# Mutating a nanobody against a HEPN domain-containing protein

The target is a HEPN domain-containing protein from unclassified Caballeronia.

Target sequence: MSSTAQEWVECAAALMRHATTEPQYRTVCSRAYYGAFHAANEFHRRLPAPGTVGRASGRHDQLIQQLCNPMIRPNDAKHALSKAIGLDLITLRNARVRADYHPSENVNHDVAEQSTQLAAKVIRKTT

Starting nanobody, numbered sequentially along the chain: DVQLQASGGGSVQAGGSLRLSCVASQNISDFFSIGWYRQVPGSQRERVALILDGVTFLAGSVEGRFTISRDNAKNSIYLQMNNLKPEDSAVYYCRARDTGTYWGQGTQVTVSS

Predicted starting complex, target first:
């Protein structure tokens, strides 16, 4: 599973290398988030207990809420790691939402580059 | 087109060290993903170490013992392997990626107890 998420982030990085247009930057953000989301989902599934969903609805928001609110012992190394992954996903999701749903908002080179780098950090945290 | 030549394998006693090298035929700064994988006969290749878009990470089984690095001036990718265990015995392959994916031919590492 982590190799599949790695391949999605690698595809985003490949596109980023040659991206020169805003639609390409938007595509990078979307693919980077997709890869990071799947890596984070696999990490969460391996936890001894699922985090709490709170009021979150929809698969993506529920995962982020669960990662930010782990139901494992606070001194378990994975407790802090789960929260860190959740915060990373919030940043990546926000960039992806701009990229996919807000065509009048700017998505520039730096946003796309930061998304690929942050997604790679999520791959690292989940493996 | 792109060639990767892996070397540095060999036989070593448990607790020993080896340094694997992988020389590329083109400038390794062009690759956004470089790494080392290993394979035991009858199993799938497993990721050991990776640098992806500047982010470095290691398999949990080798964390604290192995280090991946690169030397752009020598067009080389390295895996420093310390405190080797018999479980580390495998053929080690370097991998690099730009728009394509390229593999070295592998180098055998054998760790005896």
């Amino acid at each position: 599973m982590s190799s599949t998420a790695q391949e999605w982030v690698e595809c985003a990085a490949a596109l980023m290398r040659h991206a020169t247009t805003e639609p390409q930057y938007r595509t990078v953000c979307s693919r980077a988030y997709y890869g990071a989301f799947h890596a984070a989902n696999e990490f969460h599934r391996r936890l001894p207990a699922p985090g709490t969903v709170g009021r979150a609805s929809g698969r993506h928001d529920q995962l982020i809420q669960q990662l930010c609110n782990p139901m494992i012992r606070p001194n378990d190394a994975k407790h802090a790691l789960s929260k860190a992954i959740g915060l990373d996903l919030i940043t990546l999701r926000n960039a992806r939402v701009r990229a996919d749903y807000h065509p009048s908002e700017n998505v520039n080179h730096d946003v796309a580059e930061q998304s690929t780098q942050l997604a790679a950090k999520v791959i690292r945290k989940t493996t | 087109d792109v060639q990767l030549q892996a070397s540095g394998g060999g036989s070593v006693q448990a607790g020993g060290s080896l340094r694997l090298s992988c020389v590329a035929s083109q400038n390794i700064s062009d690759f956004f993903s470089i790494g080392w994988y290993r394979q035991v006969p009858g199993s799938q290749r497993e990721r050991v170490a990776l640098i992806l878009d500047g982010v470095t990470f290691l398999a949990g089984s080798v964390e604290g013992r192995f280090t991946i690095s690169r030397d752009n001036a020598k067009n080389s990718i390295y895996l420093q392997m310390n405190n080797l265990k018999p479980e580390d015995s495998a053929v080690y392959y370097c991998r690099a990626r730009d728009t394509g994916t390229y593999w070295g031919q592998g180098t055998q590492v054998t760790v005896s107890s």

Structures and outcomes alike are computed rather than measured, with each effect read from a comparison of predicted interfaces.

## Round 1: p.Arg95Gln

Binder Arg95, in CDR3, forms a salt bridge with target Glu10. For binding to the target, p.Arg95Gln is predicted to be strongly detrimental. The variant cannot be placed on the target with confidence. Glutamine carries no charge, so losing the ion pair is the likely cause. The starting design remains the parent sequence.

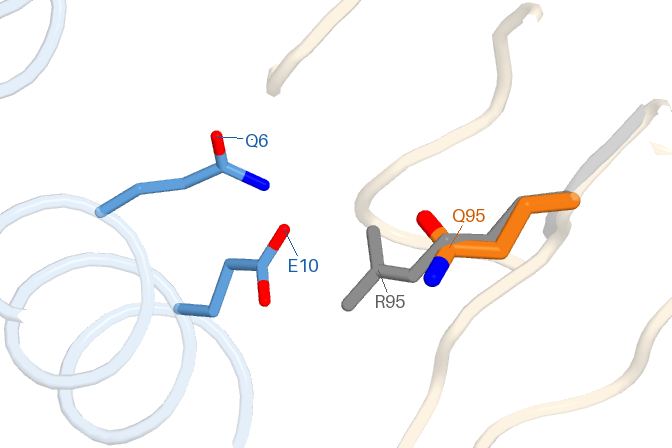
p.Arg95Gln laid onto the parent's pose, with the old side chain gray, the new one orange, and target Gln6 and Glu10 blue. These views use one predicted model apiece and draw its polar contacts as dashes; the text counts only contacts that most of the models share.

## Round 2: p.Phe32Leu

In CDR1, Phe32 rests against target Glu10, Ala13, Ala14 and Arg17. The mutation appears to impair modelled binding severely and is dropped. No reliable pose emerges. Leucine is also hydrophobic, so its shape may be what fits this stretch of helix poorly.

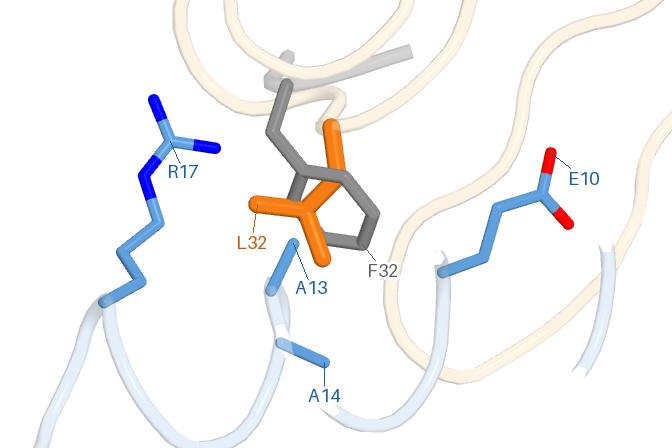
p.Phe32Leu beside target Glu10, Ala13, Ala14 and Arg17.

## Round 3: p.Arg97Phe

Arg97, in CDR3, lies against target Glu10 and forms a salt bridge with it. Versus the parent sequence, p.Arg97Phe is predicted to bind far worse. Its placement is uncertain, plausibly because an aromatic ring cannot balance the carboxylate's charge. Arg97 stays.

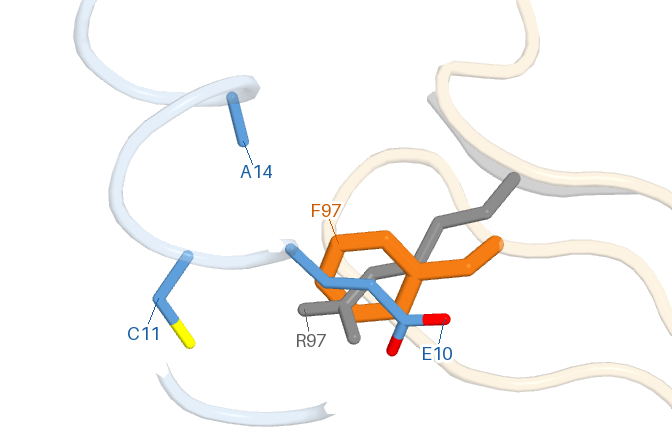
p.Arg97Phe with target Glu10, Cys11 and Ala14.

## Round 4: p.Leu50Ile

Entry for p.Leu50Ile, at a CDR2 leucine that leans on target Gln6; relative to the parent sequence, predicted binding deteriorates. Isoleucine only grazes Gln6, probably because branching nearer the backbone draws bulk away from the contact. Leu50 is retained.

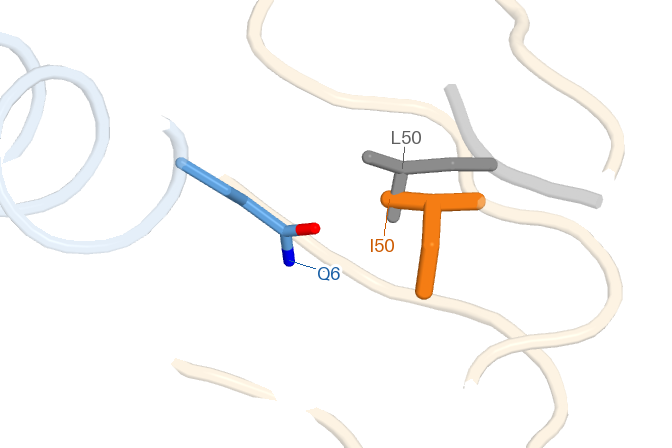
p.Leu50Ile next to target Gln6.

## Round 5: p.Val55Phe

Val55, in CDR2, nestles against target Ala120, Lys121 and Arg124. For computed binding, p.Val55Phe is highly detrimental and is discarded. With no dependable pose the cause is open, but the ring may be too large to sit this close to the helix.

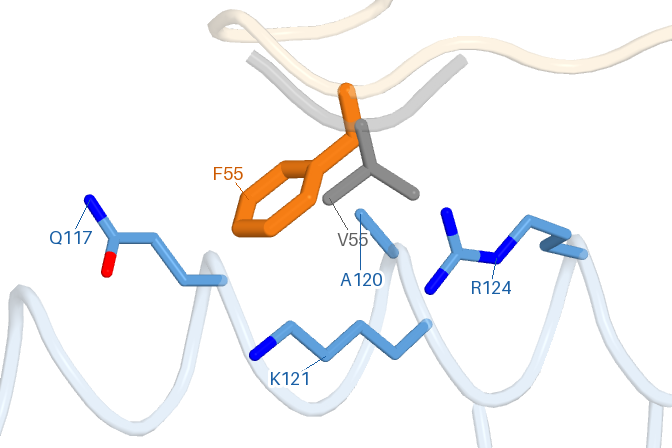
p.Val55Phe laid onto the parent's pose, with target Gln117, Ala120, Lys121 and Arg124.

## Round 6: p.Asp30Glu

Asp30, in CDR1, makes only marginal contact with target Arg17. The mutation appears to have little effect on predicted binding. Glutamate keeps the charge and the marginal contact, so its extra reach seems to go unused. The parent sequence stands.

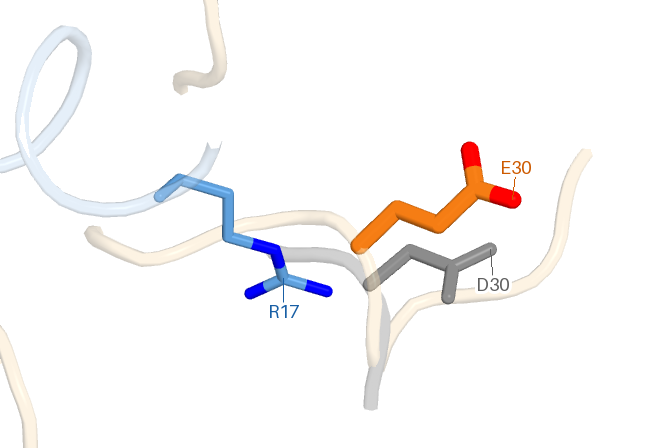
p.Asp30Glu near target Arg17.

## Round 7: p.Phe57Ile

Phe57, in CDR2, sits against target Ile123 and Arg124. Versus the parent sequence, p.Phe57Ile is predicted to bind far better, and the variant becomes the new parent. Ile57 keeps both contacts and adds target Thr127, just beyond the helix, although binder Asp53 loses its hydrogen bond to target Thr116. A compact aliphatic side chain probably fits the helix end more closely than a flat ring.

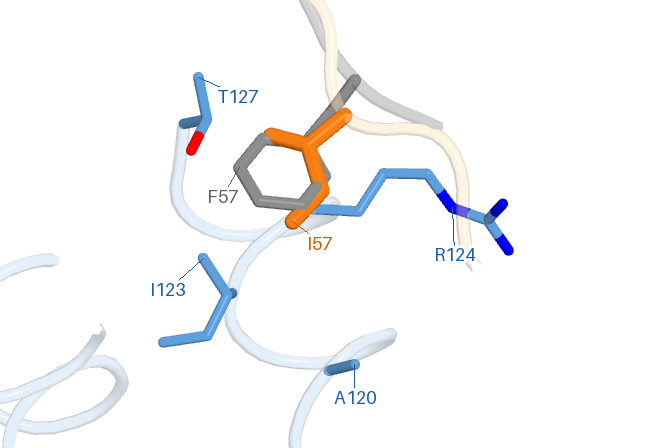
p.Phe57Ile with target Ala120, Ile123, Arg124 and Thr127.

## Round 8: p.Arg97Phe

Entry for p.Arg97Phe, now in the Ile57 parent, where Arg97 still touches and pairs with target Glu10; predicted binding deteriorates sharply. Phe97 contacts Glu10 without a salt bridge. Elsewhere in the binder, Phe32 loses its Glu10 contact and Asp53 regains its hydrogen bond to target Thr116. Packing alone apparently cannot replace the charge, and Arg97 stays.

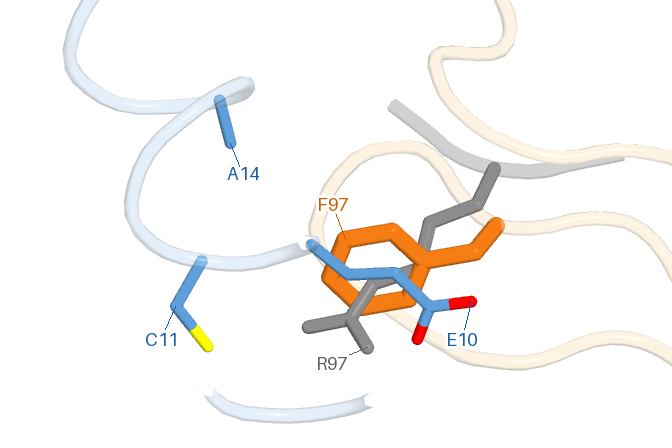
p.Arg97Phe beside target Glu10, Cys11 and Ala14.

## Round 9: p.Asp98Glu

Asp98, in CDR3, just brushes target Ala14. For binding to the target, p.Asp98Glu is predicted to be roughly neutral. Glu98 is similarly peripheral, which likely explains why the added length matters little. The mutation is not kept.

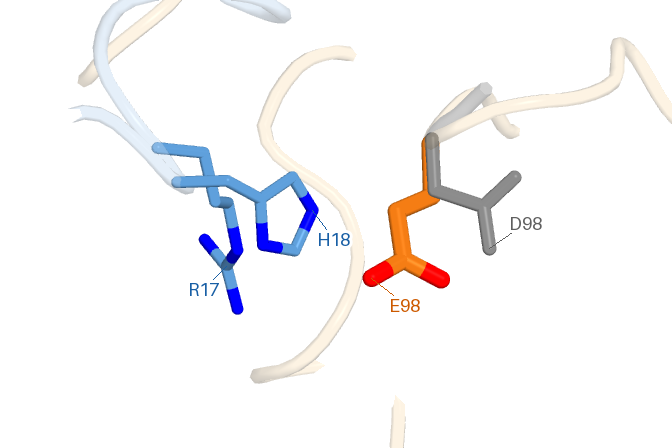
p.Asp98Glu with target Arg17 and His18.

## Round 10: p.Asp53Leu

In the current parent, CDR2 residue Asp53 scarcely reaches target Thr116 and Gln117. The mutation appears to improve modelled binding and joins the parent sequence. Leu53 settles against target Ala13, Thr116 and Ala120 and makes a backbone hydrogen bond to Gln117. These small, methyl-bearing residues probably favor a hydrophobic partner over a carboxylate, which is costly to remove from water.

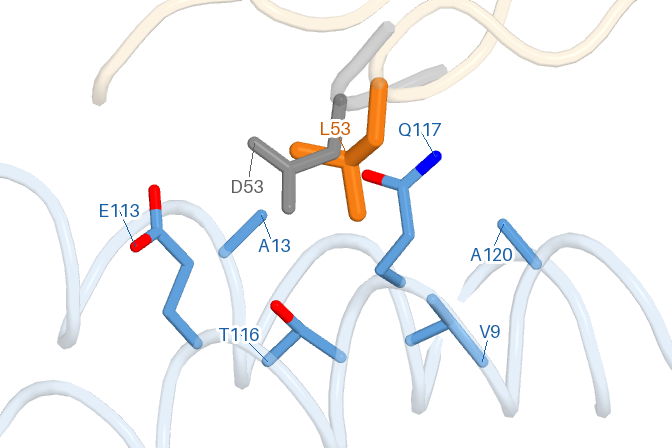
p.Asp53Leu among target Val9, Ala13, Glu113, Thr116, Gln117 and Ala120.

## Round 11: p.Leu58Tyr

Leu58, in CDR2, has only a glancing contact with target Thr127. Versus the parent sequence, p.Leu58Tyr is expected to bind about equally well. Tyrosine engages Thr127 no further, suggesting that the position lies at the interface's edge. Leu58 remains.

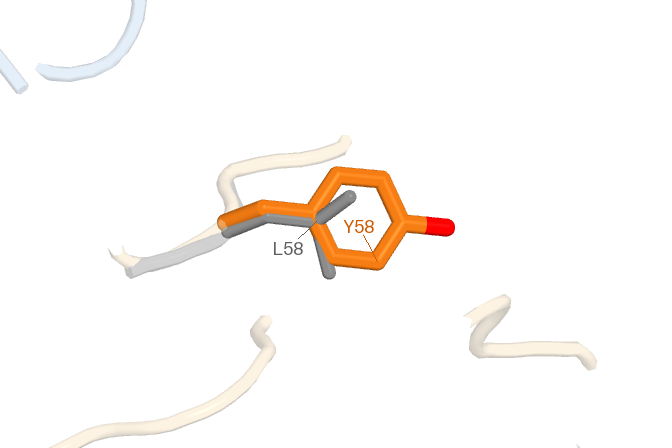
p.Leu58Tyr, with no target residue close enough to draw.

## Round 12: p.Asp30Arg

Entry for p.Asp30Arg, where Asp30 now has a backbone hydrogen bond to target Arg17; relative to the parent sequence, predicted binding persists essentially unchanged. Arg30 keeps that bond, which presumably does not depend on side-chain charge. Asp30 is retained.

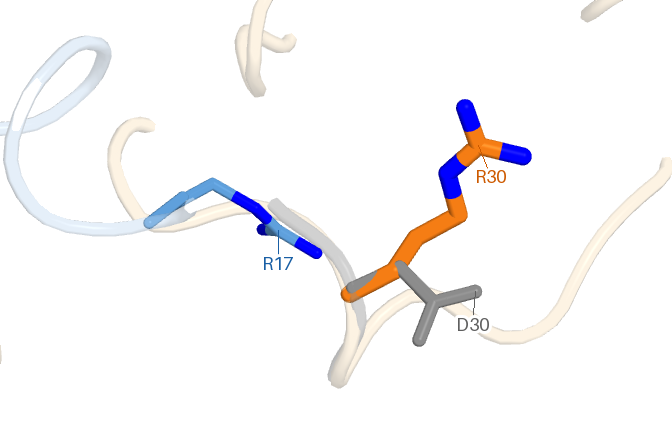
p.Asp30Arg near target Arg17.

## Round 13: p.Thr56Val

Thr56, in CDR2, only skims target Arg124 in this parent. For computed binding, p.Thr56Val is about neutral. The similarly shaped valine skims Arg124 too, so the threonine hydroxyl seems to contribute little. The parent sequence is unchanged.

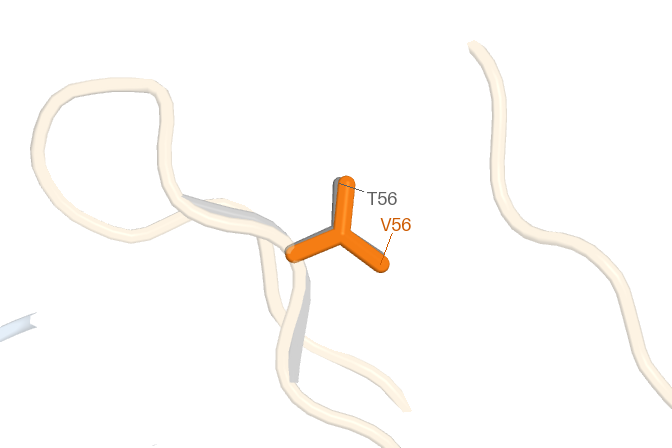
p.Thr56Val, with no target residue near enough to show.

## Round 14: p.Asp30Tyr

Tyrosine replaces Asp30, which holds target Arg17 through a backbone hydrogen bond. The mutation appears to have no appreciable effect on predicted binding and is not adopted. Tyr30 keeps the bond and also lies against Arg17; the contacts do not explain why this brings no gain.

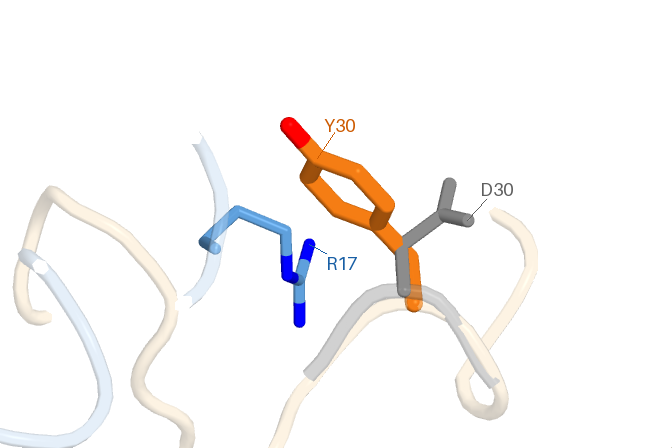
p.Asp30Tyr beside target Arg17.

## Round 15: p.Leu53Met

Binder Leu53 contacts target Ala13, Thr116 and Ala120, with a backbone hydrogen bond to Gln117. Versus the parent sequence, p.Leu53Met is predicted to bind about as well. Met53 rests on target Ala13, Met16, Thr116 and Gln117, giving up Ala120 and the hydrogen bond. The gains and losses may offset each other, leaving either hydrophobic residue suitable. Leu53 stays.

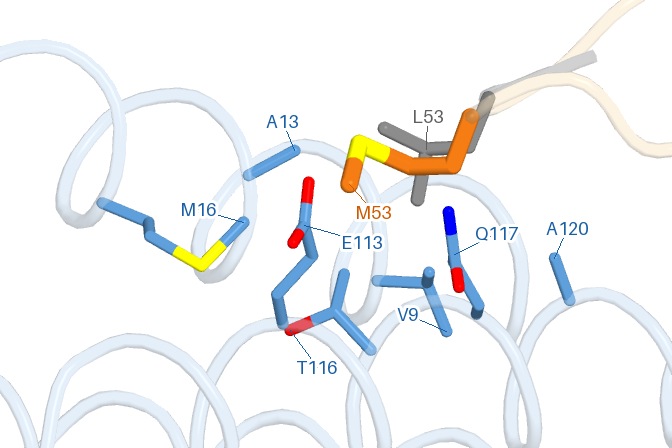
p.Leu53Met among target Val9, Ala13, Met16, Glu113, Thr116, Gln117 and Ala120.

## Round 16: p.Phe32Val

Entry for p.Phe32Val, where the CDR1 ring now covers target Glu10, Ala13 and Ala14; relative to the parent sequence, predicted binding improves, and the mutation is kept. Val32 contacts target Glu10, Ala13 and Arg17, and binder Asp30 gains a salt bridge with Arg17. Binder Leu52 trades target Val9 for Ile123, while Leu53 loses its backbone bond to target Gln117.

The short, branched valine may let the loops settle differently on the helices. Leucine was tried here in a different parent, so the contrast with round 2 could reflect shape, sequence background or both.

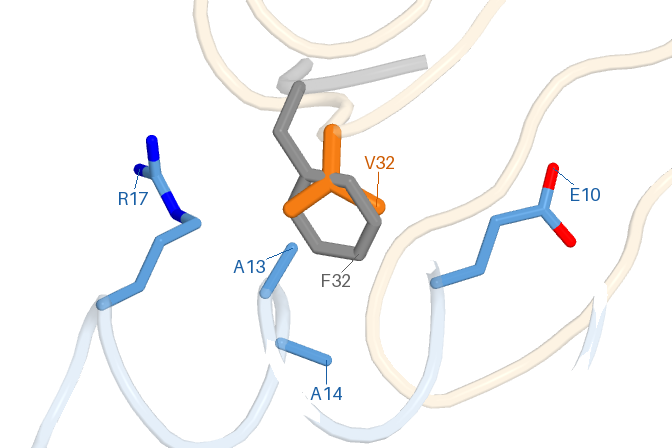
p.Phe32Val with target Glu10, Ala13, Ala14 and Arg17.

## Combined design: p.Phe32Val, p.Asp53Leu and p.Phe57Ile

The best design carries these three mutations. Its interface is modelled with confidence, and it is predicted to bind far better than the starting nanobody.

Final sequence: DVQLQASGGGSVQAGGSLRLSCVASQNISDFVSIGWYRQVPGSQRERVALILLGVTILAGSVEGRFTISRDNAKNSIYLQMNNLKPEDSAVYYCRARDTGTYWGQGTQVTVSS

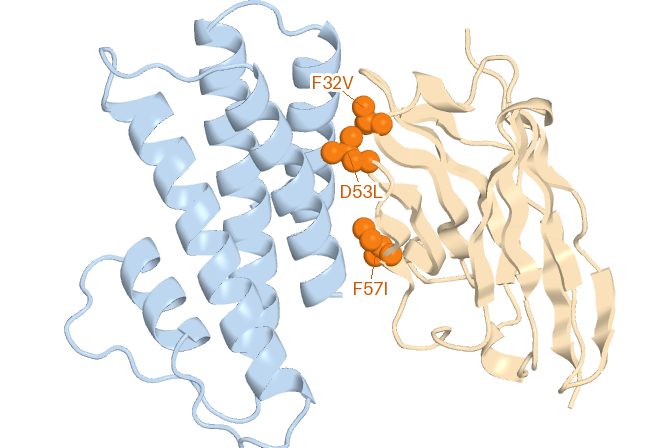
The whole final complex, with the target pale blue, the binder pale orange and the side chains that differ from the start as orange spheres.

## What this target wants from a binder

The predictions favor arginine at binder positions 95 and 97, both paired with target Glu10. Binder Ser33 also hydrogen-bonds to Glu10, and framework Tyr37 and Arg47 to target Gln6, though no mutation tests these three.

Around this polar anchor, the predictions favor aliphatic side chains of particular shapes: Val32 on target Glu10, Ala13 and Arg17; Leu50 on Gln6; leucine or methionine at 53 across Ala13 and Thr116; Val55 on Ala120, Lys121 and Arg124; and Ile57 on Ile123, Arg124 and Thr127. The mutations tried at binder positions 30, 56, 58 and 98 make little computed difference.

The predictions argue against removing the charge at 95 or 97, leaving aspartate at 53, and placing phenylalanine at 55 or 57. They also discourage treating hydrophobic residues as interchangeable, since isoleucine at 50 and leucine at 32 both weaken modelled binding in the starting design.